The target was ADP-ribosylation/crystallin J1.

Target sequence: MKSDRTAQTPPTTTLWRPTGPQELALVEAADWRAWPPRLPEQPIFYPVLNEDYAIRIARDWNVPASGVGYVTRFEADTAFLARYPVQQAGGRTILELWVPAEELGEFNRHIVGRIEVVHEFRPQS

Starting antibody Fv, with heavy (HC) and light (LC) chains each numbered sequentially: VH: EVQLVQSGAEVKKPGSSVKVSCKASKGSSEFYSDSWVRQAPGQGLEWMGVIDPLFGTTNYAQKFQGRVTITADESTSTAYMELSSLRSEDTAVYYCARSFGVGTAFFSWGQGTLVTVSS VL: NFMLTQPHSVSESPGKTVTISCTRSSGSITDSSVQWYQQRPGSAPTTVIYETKRRLSGVPDRFSGSIDSSSNSASLTISGLKTEDEADYYCQSNDDDNDEIVFGGGTKLTVL

In silico complex, binder last:
Amino acid sequence: MKSDRTAQTPPTTTLWRPTGPQELALVEAADWRAWPPRLPEQPIFYPVLNEDYAIRIARDWNVPASGVGYVTRFEADTAFLARYPVQQAGGRTILELWVPAEELGEFNRHIVGRIEVVHEFRPQS
Amino acid sequence: EVQLVQSGAEVKKPGSSVKVSCKASKGSSEFYSDSWVRQAPGQGLEWMGVIDPLFGTTNYAQKFQGRVTITADESTSTAYMELSSLRSEDTAVYYCARSFGVGTAFFSWGQGTLVTVSS
Amino acid sequence: NFMLTQPHSVSESPGKTVTISCTRSSGSITDSSVQWYQQRPGSAPTTVIYETKRRLSGVPDRFSGSIDSSSNSASLTISGLKTEDEADYYCQSNDDDNDEIVFGGGTKLTVL
């Protein structure tokens, strides 16, 4: 048997999402395979394209807001992501995608593998 | 839905400064940026600048560089715009407008603050 | 540095369709997304269209956005015009090269 039978995997793009404990619990309840529906006041789901950007948000926004900040990482089909233009600020290293809330269900079906927690931040003592 | 509530109308003399506040009705569960946009009587919308409170960075339209200062106080969910060296053509309604993340589409607008500059 | 040019005014009868243009003076209209805002007299703007053709929640589907690369323009189309659509409409895009937000000059829509 040859291991190269899986060589024709469609290309994926690595995305990150900084998050708090409430959203992360819902991701866990979805077996780490889907992001939860947006709240009524949240018209946009925005994963980011740079790990350092996600770390900055989790540490500096999520920790003050909810007591703990997480950085998650996941893969999504590159061809599917082409429908979303990249939002940019402050140079080329601050990049995010805007996924409309009504499209999040379809977006979730294009996640490849599991959503992983790759960093956790807590208040400094 | 987040409501942006601005400070009341002001009447100012030429050469003075004005500082307008914009308070969010509740803290945001998402990262955001706040812009200031003005509208002179009978005229169109004119972008003045933006603050990104996470990075503490500001970006001002070239026209207002040197006269405008935009700040934020995250503990009170309030943004501020200060315009100095006021002239009669600065008479306008000043709006705060909020975007999610680092995007440039506004999803929430304050009610506006009329600033009248007259001698 | 680019400008967004809109017609000063447009008018049309109830039930008809109107299209408001937004032409970019330099660079491509496709370089950044285009937003559309509605402003009724005495009121703050409200968001109608974001990311060129996406309607904000609660906006009637008779509002639509489009782009035309050959004329370097975006358009807001309002079908089935109602008298409540009478307002000023502004397009907006981002000048990524200068990090400035650019508004069009605005278009007064009159519904006769």
């Amino acid at each position: 048997m040859k291991s190269d039978r899986t060589a024709q995997t469609p290309p994926t793009t690595t995305l990150w999402r900084p998050t708090g404990p409430q959203e992360l619990a819902l991701v866990e309840a979805a077996d780490w395979r889907a992001w939860p529906p947006r709240l009524p006041e949240q018209p946009i789901f925005y994963p980011v394209l740079n790990e350092d950007y996600a770390i900055r948000i989790a540490r500096d926004w999520n920790v003050p807001a909810s007591g703990v900040g997480y950085v998650t990482r996941f893969e999504a089909d590159t061809a599917f992501l082409a429908r979303y233009p990249v939002q940019q600020a402050g140079g080329r290293t601050i990049l995010e995608l805007w996924v409309p809330a009504e499209e999040l269900g379809e977006f979730n079906r294009h996640i490849v593998g599991r959503i992983e927690v790759v960093h956790e931040f807590r208040p400094q003592s | 839905e987040v409501q942006l509530v601005q400070s009341g109308a002001e009447v100012k003399k030429p050469g003075s400064s004005v500082k307008v506040s914009c308070k969010a009705s509740k803290g945001s569960s998402e990262f955001y940026s706040d812009s200031w946009v003005r509208q002179a009587p009978g005229q169109g919308l004119e972008w003045m600048g933006v603050i990104d409170p996470l990075f503490g960075t500001t970006n001002y339209a070239q026209k207002f560089q040197g006269r405008v200062t935009i700040t934020a106080d995250e503990s009170t969910s309030t943004a501020y715009m200060e315009l100095s060296s006021l002239r009669s053509e600065d008479t306008a309604v000043y709006y705060c407008a909020r975007s999610f993340g680092v995007g440039t589409a506004f999803f929430s607008w304050g009610q506006g603050t009329l600033v009248t500059v007259s001698s | 540095n680019f400008m967004l040019t809109q017609p000063h005014s447009v008018s049309e009868s109830p039930g008809k369709t109107v299209t408001i243009s937004c032409t970019r003076s330099s660079g491509s209209i496709t370089d950044s997304s285009v937003q559309w805002y509605q402003q009724r007299p005495g009121s703050a703007p409200t968001t109608v269209i974001y990311e060129t053709k996406r309607r904000l929640s609660g906006v009637p589907d008779r509002f639509s956005g489009s782009i035309d690369s050959s004329s370097n323009s975006a358009s807001l189309t309002i079908s089935g015009l109602k008298t409540e659509d009478e307002a000023d409409y502004y397009c907006q895009s981002n000048d990524d090269d200068n990090d400035e937000i650019v508004f069009g000059g605005g278009t007064k829509l009159t519904v006769l």

All structures and binding outcomes described here were predicted by computation, and none was measured in an assay.

## Trial 1: HC G103R/LC R54K

HC G103R/LC R54K greatly weakened predicted affinity relative to the starting design, which remained the template for further mutation. HC Gly103 had lain at the edge of target Gln87, Glu96 and Trp98, while LC Arg54 had rested on target Pro100 and formed a salt bridge with Glu103. The variant could not be placed reliably on the target, so its contacts offered no explanation.

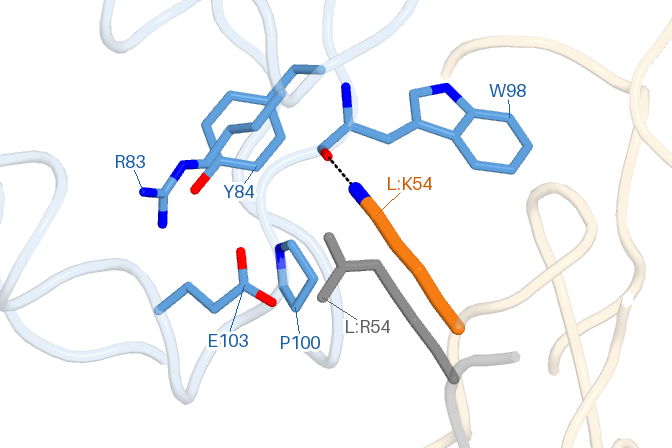
LC R54K, with the old side chain in gray, the new one in orange, and target residues including Trp98, Pro100 and Glu103 in blue. Each close-up shows one of several predicted models, with close polar atoms joined by dashes; the text counts only contacts that most of the models share.

## Trial 2: HC S29R

Following HC S29R, the binder was predicted to bind about as tightly as the template, which was kept. This CDR-H1 position exchanged a hydrogen bond to target Gln42 for one to Gln22 and a backbone hydrogen bond to Trp61, apparently an even trade.

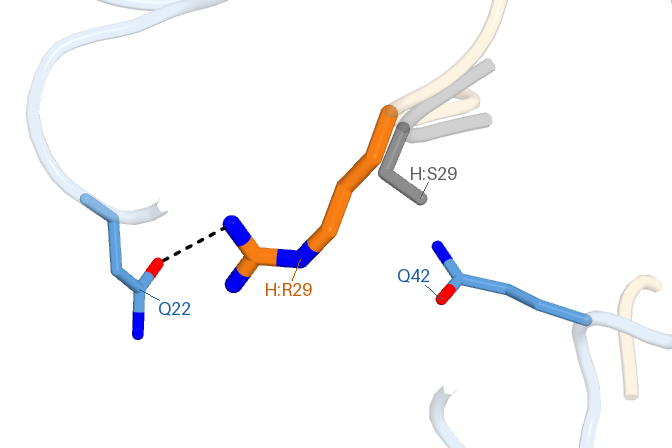
HC S29R beside target Gln22 and Gln42.

## Trial 3: HC F31T

The HC F31T variant was expected to bind far more strongly and became the template. In CDR-H1, HC Phe31 had made a backbone hydrogen bond to target Tyr46 and packed against Trp61. Threonine kept both contacts, added a second hydrogen bond to Tyr46 and reached Ile57, suggesting that a small side chain with both a hydroxyl and a methyl group suited this site. HC Ser28 and HC Leu54 also gained contacts with target Trp61, although HC Glu30 came close to the like-charged target Glu23.

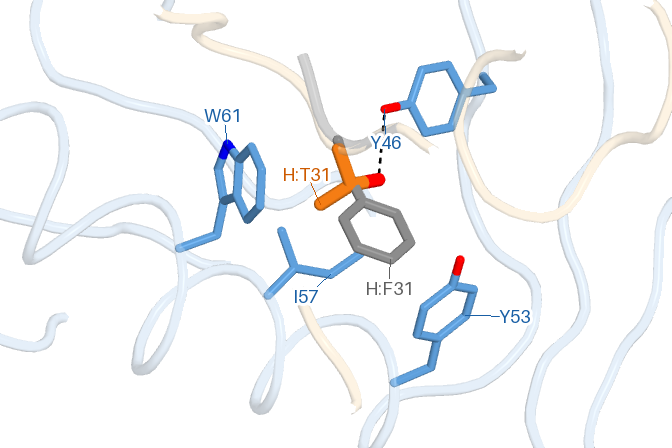
HC F31T among target Tyr46, Tyr53, Ile57 and Trp61.

## Trial 4: HC S29I/T31I

Computationally, the binder carrying HC S29I/T31I bound far less favorably than the template and was set aside. HC Ile29 packed against target Gln42, which serine had only grazed. HC Ile31 retained threonine's packing but, lacking a hydroxyl, kept only the backbone hydrogen bond to target Tyr46. Backbone bonds from HC Ser28 to target Trp61 and HC Leu54 to target Arg56 also disappeared. Extra nonpolar contact seemingly could not replace these polar interactions.

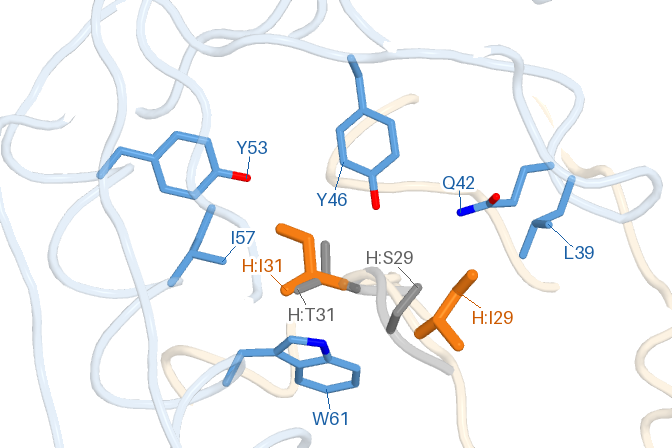
HC S29I/T31I with target Gln42, Tyr46, Ile57 and Trp61.

## Trial 5: HC V102D

Introducing HC V102D produced a much weaker predicted binder, and the template stood. In CDR-H3, HC Val102 had nestled among target Gln87, Gln88, Ala89, Ile94 and Glu96. Aspartate preserved the backbone hydrogen bond to Glu96 but packed only against Ala89. Partly burying a carboxylate near an acidic target residue was probably costly as well.

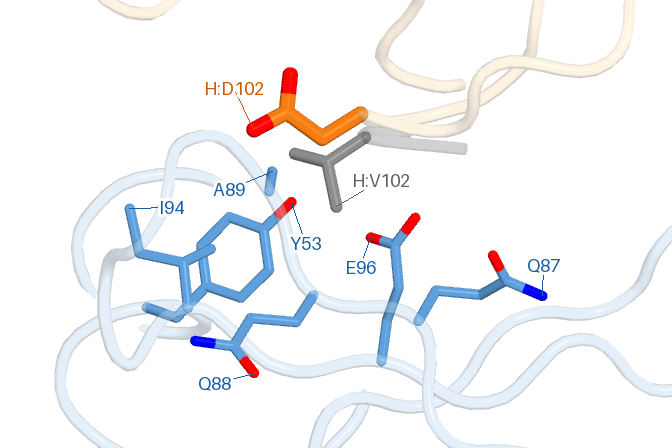
HC V102D with target Gln87, Gln88, Ala89, Ile94 and Glu96.

## Trial 6: HC E30R/T104S

HC E30R/T104S sharply reduced predicted affinity and was not retained. HC Glu30 in CDR-H1 had formed salt bridges with target Arg17 and Arg38, whereas HC Thr104 in CDR-H3 had only skimmed target Gln87 and Trp98. No dependable bound structure emerged. Repulsion between the new arginine and the target's pair was a plausible cause, although neither mutation was tested alone.

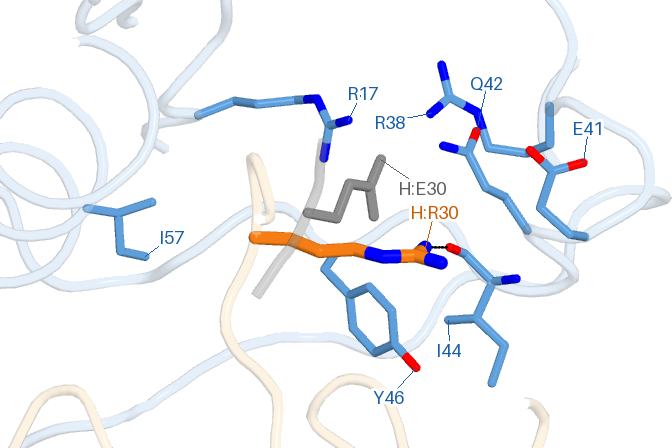
HC E30R with target Arg17, Arg38 and Tyr46.

## Trial 7: HC T31N/V102L

After HC T31N/V102L, the binder was predicted to bind less tightly, leaving the template unchanged. HC Asn31 maintained both hydrogen bonds to target Tyr46 but lost contact with Ile57. HC Leu102 extended valine's contacts to target Tyr53 and Leu95, yet HC Phe100 separated from target Pro43 and HC Ala105 from target Trp98. The larger side chain may have displaced the rest of CDR-H3.

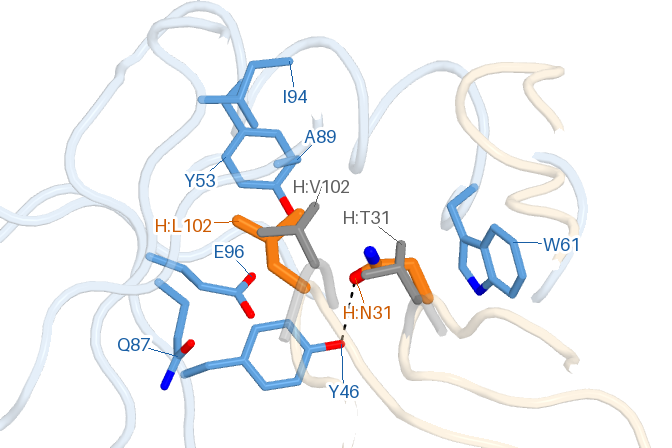
HC T31N/V102L with target Tyr46, Tyr53, Trp61, Ile94 and Glu96.

## Trial 8: HC Y32F/F100L

The HC Y32F/F100L variant was expected to show far weaker binding and was discarded. HC Phe32 lay against target Trp61 as tyrosine had, and HC Leu100 kept its predecessor's contact with target Pro43 while adding Ile44. HC Val102 lost its packing against target Ile94, but these modest changes did not readily explain so large a decline.

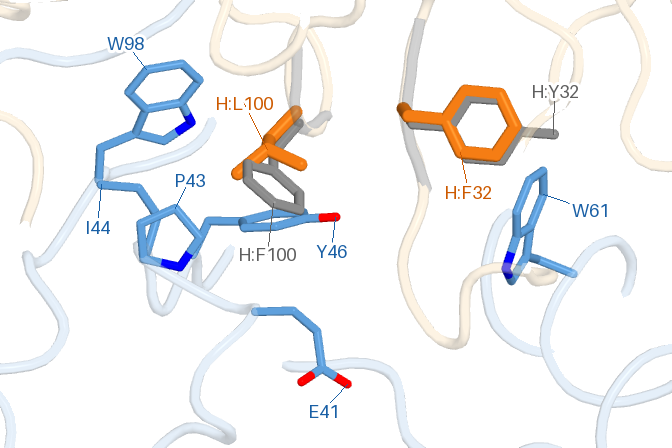
HC Y32F/F100L with target Pro43, Ile44 and Trp61.

## Trial 9: HC T31Q/LC E51N

In the model, HC T31Q/LC E51N compared very unfavorably with the template and was dropped. HC Gln31 kept the backbone bond to target Tyr46, but its other hydrogen bond went to Tyr53, and packing against Ile57 and Trp61 vanished. Glutamine was perhaps too long for the site. In CDR-L2, LC Asn51 still bonded to target Gln87 but no longer touched Pro85 or Trp98. HC Ser28 and HC Leu54 also lost contacts.

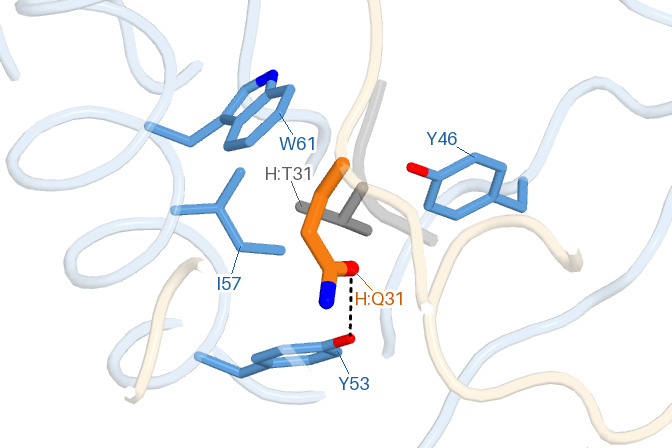
HC T31Q among target Tyr46, Tyr53, Ile57 and Trp61.

## Trial 10: HC S29E/D52F

Swapping in HC S29E/D52F gave a stronger predicted binder, which became the template. HC Glu29 made a backbone hydrogen bond to target Trp61, where serine had made only glancing contact. HC position 52, in CDR-H2, had no stable target contact before or after, but neighboring HC Pro53 now packed against Trp61, and HC Glu30 was no longer close to target Glu23. The benefit may have come indirectly, through loop positioning, and could not be assigned to either mutation.

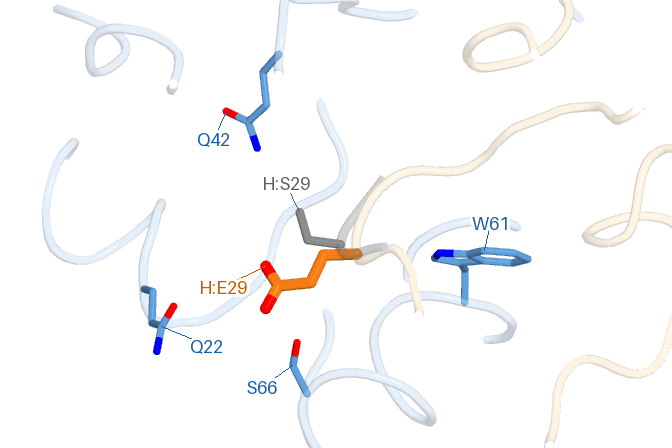
HC S29E with target Gln22, Gln42, Trp61 and Ser66.

## Trial 11: HC E30D/G101S

HC E30D/G101S lowered predicted affinity and was not carried forward. HC Asp30 preserved the salt bridges to target Arg17 and Arg38 but lost a hydrogen bond to Tyr46. HC Ser101 packed against target Tyr46 and bonded to Glu96, both scarcely touched by glycine. However, HC Thr31 lost both hydrogen bonds to Tyr46, and HC Phe100 left target Pro43, suggesting that the disturbance to neighbors outweighed the new contacts.

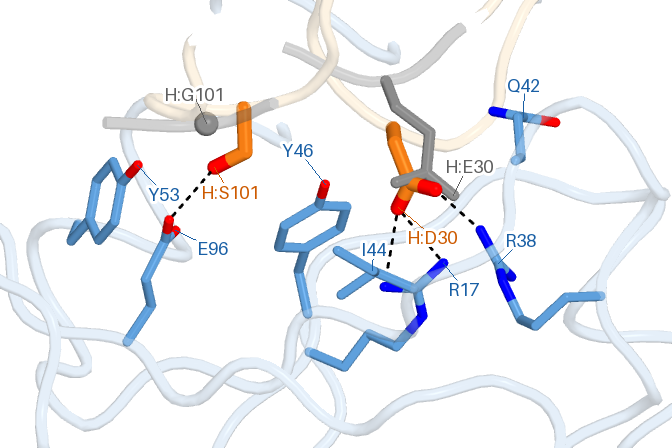
HC E30D/G101S with target Arg17, Arg38, Tyr46 and Glu96.

## Trial 12: HC A105S/LC R54L

Following HC A105S/LC R54L, modelled binding was about as tight as before, and the template was retained. HC Ser105 only brushed target Trp98, against which alanine had packed. LC Leu54 stayed on target Pro100 but gave up the salt bridge to Glu103. That bridge may have contributed little, as is common for ion pairs exposed to water.

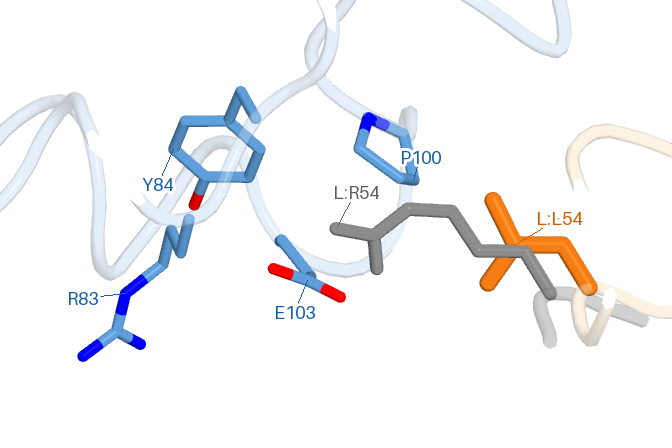
LC R54L beside target Pro100 and Glu103.

## Trial 13: LC Y50V

The LC Y50V variant was expected to bind on par with the template and did not replace it. The framework residue LC Tyr50 had leaned on target Ile44, whereas the smaller valine made no lasting contact. LC Arg54 switched its salt bridge from target Glu103 to Glu102 and gained a hydrogen bond to the Pro43 backbone, possibly compensating.

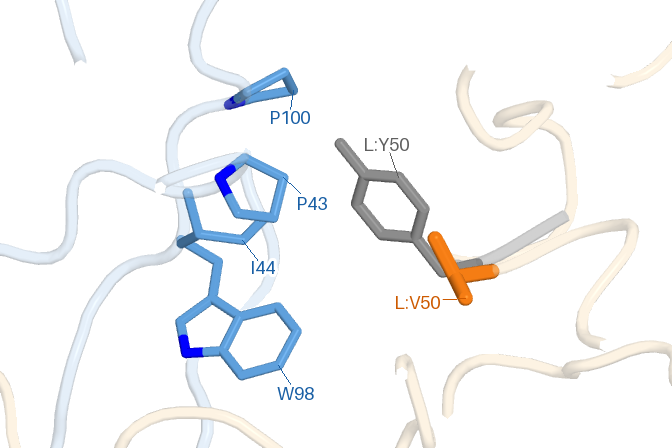
LC Y50V with target Pro43, Ile44, Trp98 and Pro100.

## Trial 14: HC F55D/LC E51I

Computationally, the binder carrying HC F55D/LC E51I bound more favorably and was adopted as the template. In CDR-H2, HC Phe55 had packed against target Tyr53, Arg56 and Ile94; aspartate instead formed a salt bridge with Arg56. LC Ile51 gave up glutamate's hydrogen bond to target Gln87 but packed against Pro85 as well as Trp98, and LC Arg54 added a salt bridge to target Glu102. Either the charge pairing or the better nonpolar match could have accounted for the gain.

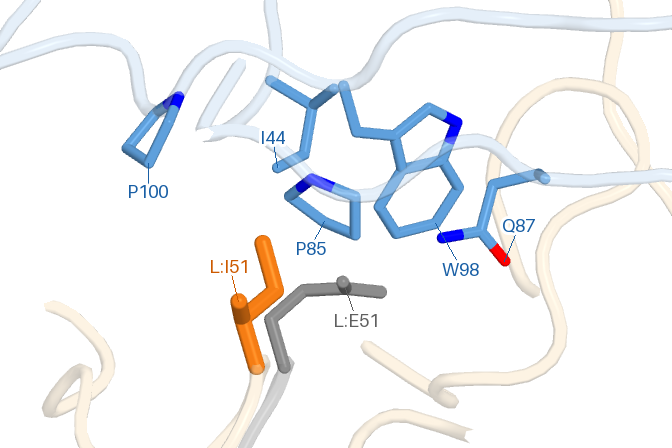
LC E51I with target Pro85, Gln87 and Trp98.

## Trial 15: HC T31I/F107R

With HC T31I/F107R introduced, predicted binding ended up far weaker, and the template stood. HC Ile31 still touched target Ile57 and Trp61 but made neither hydrogen bond to Tyr46. In CDR-H3, HC Arg107 stayed on target Pro43 and bonded to the Glu41 backbone, but lost phenylalanine's packing against Ile44 and Trp98, a nonpolar surface probably ill suited to a charge. The salt bridge from HC Glu30 to target Arg17 and two backbone bonds to Trp61 also broke.

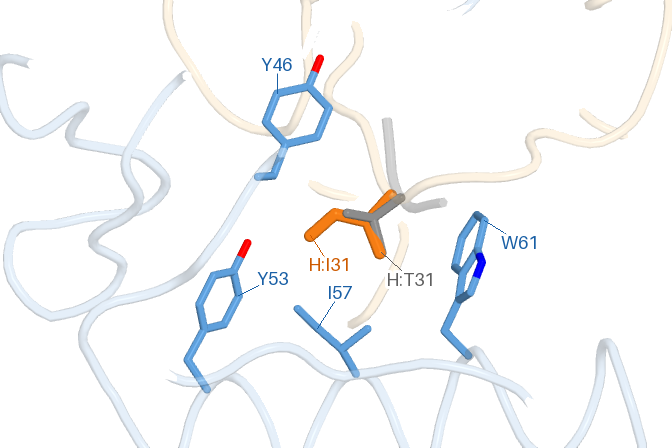
HC T31I among target Tyr46, Tyr53, Ile57 and Trp61.

## Trial 16: HC E30Y/G101R

HC E30Y/G101R severely weakened predicted affinity and was set aside. HC Tyr30 formed hydrogen bonds to target Glu23 and Arg38 in place of glutamate's two salt bridges. HC Arg101 paired with target Glu96 and packed against Tyr46 and Trp98, but HC Thr31 lost both bonds to Tyr46 and HC Val102 left target Ile94. As in trial 11, a side chain replacing this glycine may have crowded the region around Tyr46, although HC Glu30 changed in both cases.

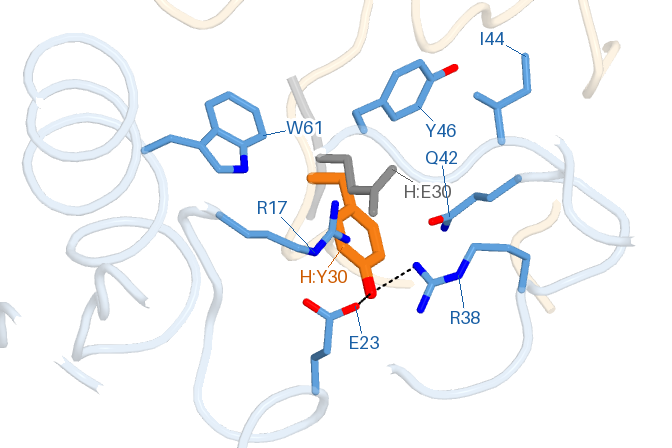
HC E30Y with target Arg17, Glu23, Arg38 and Tyr46.

## Trial 17: HC S33N/V102F

After HC S33N/V102F, the binder was predicted to bind far less tightly, so the template was kept. HC position 33 in CDR-H1 had no persistent target contact in either form. HC Phe102 retained most of valine's contacts, exchanging target Gln87 for Tyr53, while LC Arg54 lost its bridge to target Glu102. Strain from the bulky ring was conceivable, but the contacts did not account for the size of the loss.

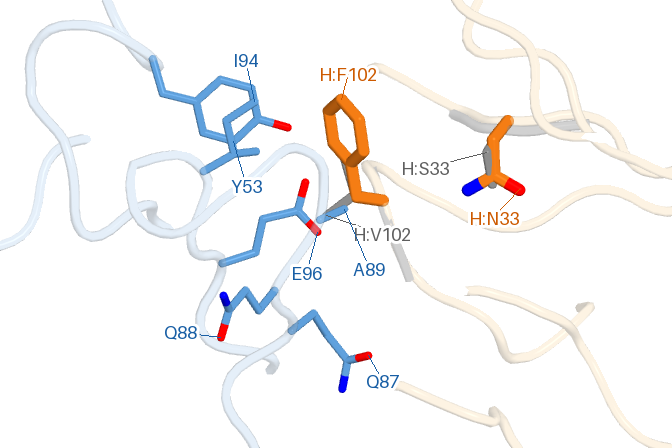
HC S33N/V102F with target Tyr53, Gln87, Ala89, Ile94 and Glu96.

## The resulting design

The best design was the template from trial 14, which carried HC S29E/F31T/D52F/F55D and LC E51I. Its interface was modelled with confidence, and it was predicted to bind far more strongly than the starting Fv.

Final sequences: VH: EVQLVQSGAEVKKPGSSVKVSCKASKGSEETYSDSWVRQAPGQGLEWMGVIFPLDGTTNYAQKFQGRVTITADESTSTAYMELSSLRSEDTAVYYCARSFGVGTAFFSWGQGTLVTVSS VL: NFMLTQPHSVSESPGKTVTISCTRSSGSITDSSVQWYQQRPGSAPTTVIYITKRRLSGVPDRFSGSIDSSSNSASLTISGLKTEDEADYYCQSNDDDNDEIVFGGGTKLTVL

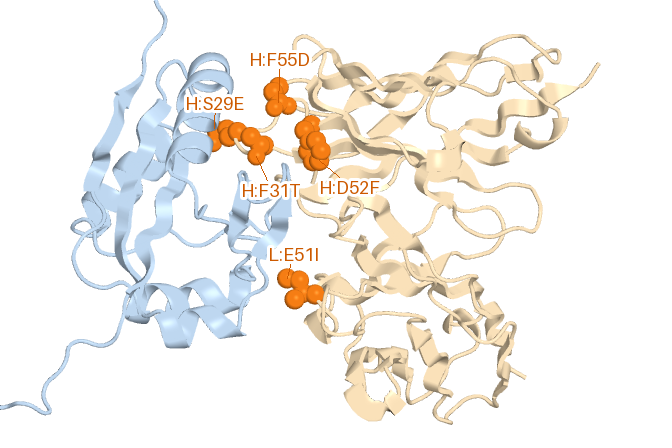
The whole final complex, with the target in pale blue, the binder in pale orange and the side chains that differ from the start as orange spheres.

The predictions favored an interface carried mainly by CDR-H1 and CDR-H3. In CDR-H1, they favored glutamate at HC 30, facing target Arg17 and Arg38, and threonine at HC 31, the only residue tried there that combined two hydrogen bonds to target Tyr46 with packing against Ile57 and Trp61. In CDR-H3, they favored a compact nonpolar valine at HC 102, against target Ala89 and Ile94. Less direct evidence, from paired mutations, supported phenylalanines at HC 100 and 107 near target Pro43, glycines at HC 101 and 103, and HC Glu29 together with HC Phe52. It likewise supported an acid at HC 55 opposite target Arg56, together with a nonpolar LC 51 against target Pro85 and Trp98.

HC 29, HC 105, LC 50 and LC 54 each tolerated at least one substitution. The predictions disfavored aspartate at HC 102, as well as variants that enlarged that residue, replaced HC Glu30 or put a larger side chain at HC 31. New contacts generally failed to improve predicted binding when they came at the expense of the hydrogen bonds between HC Thr31 and target Tyr46.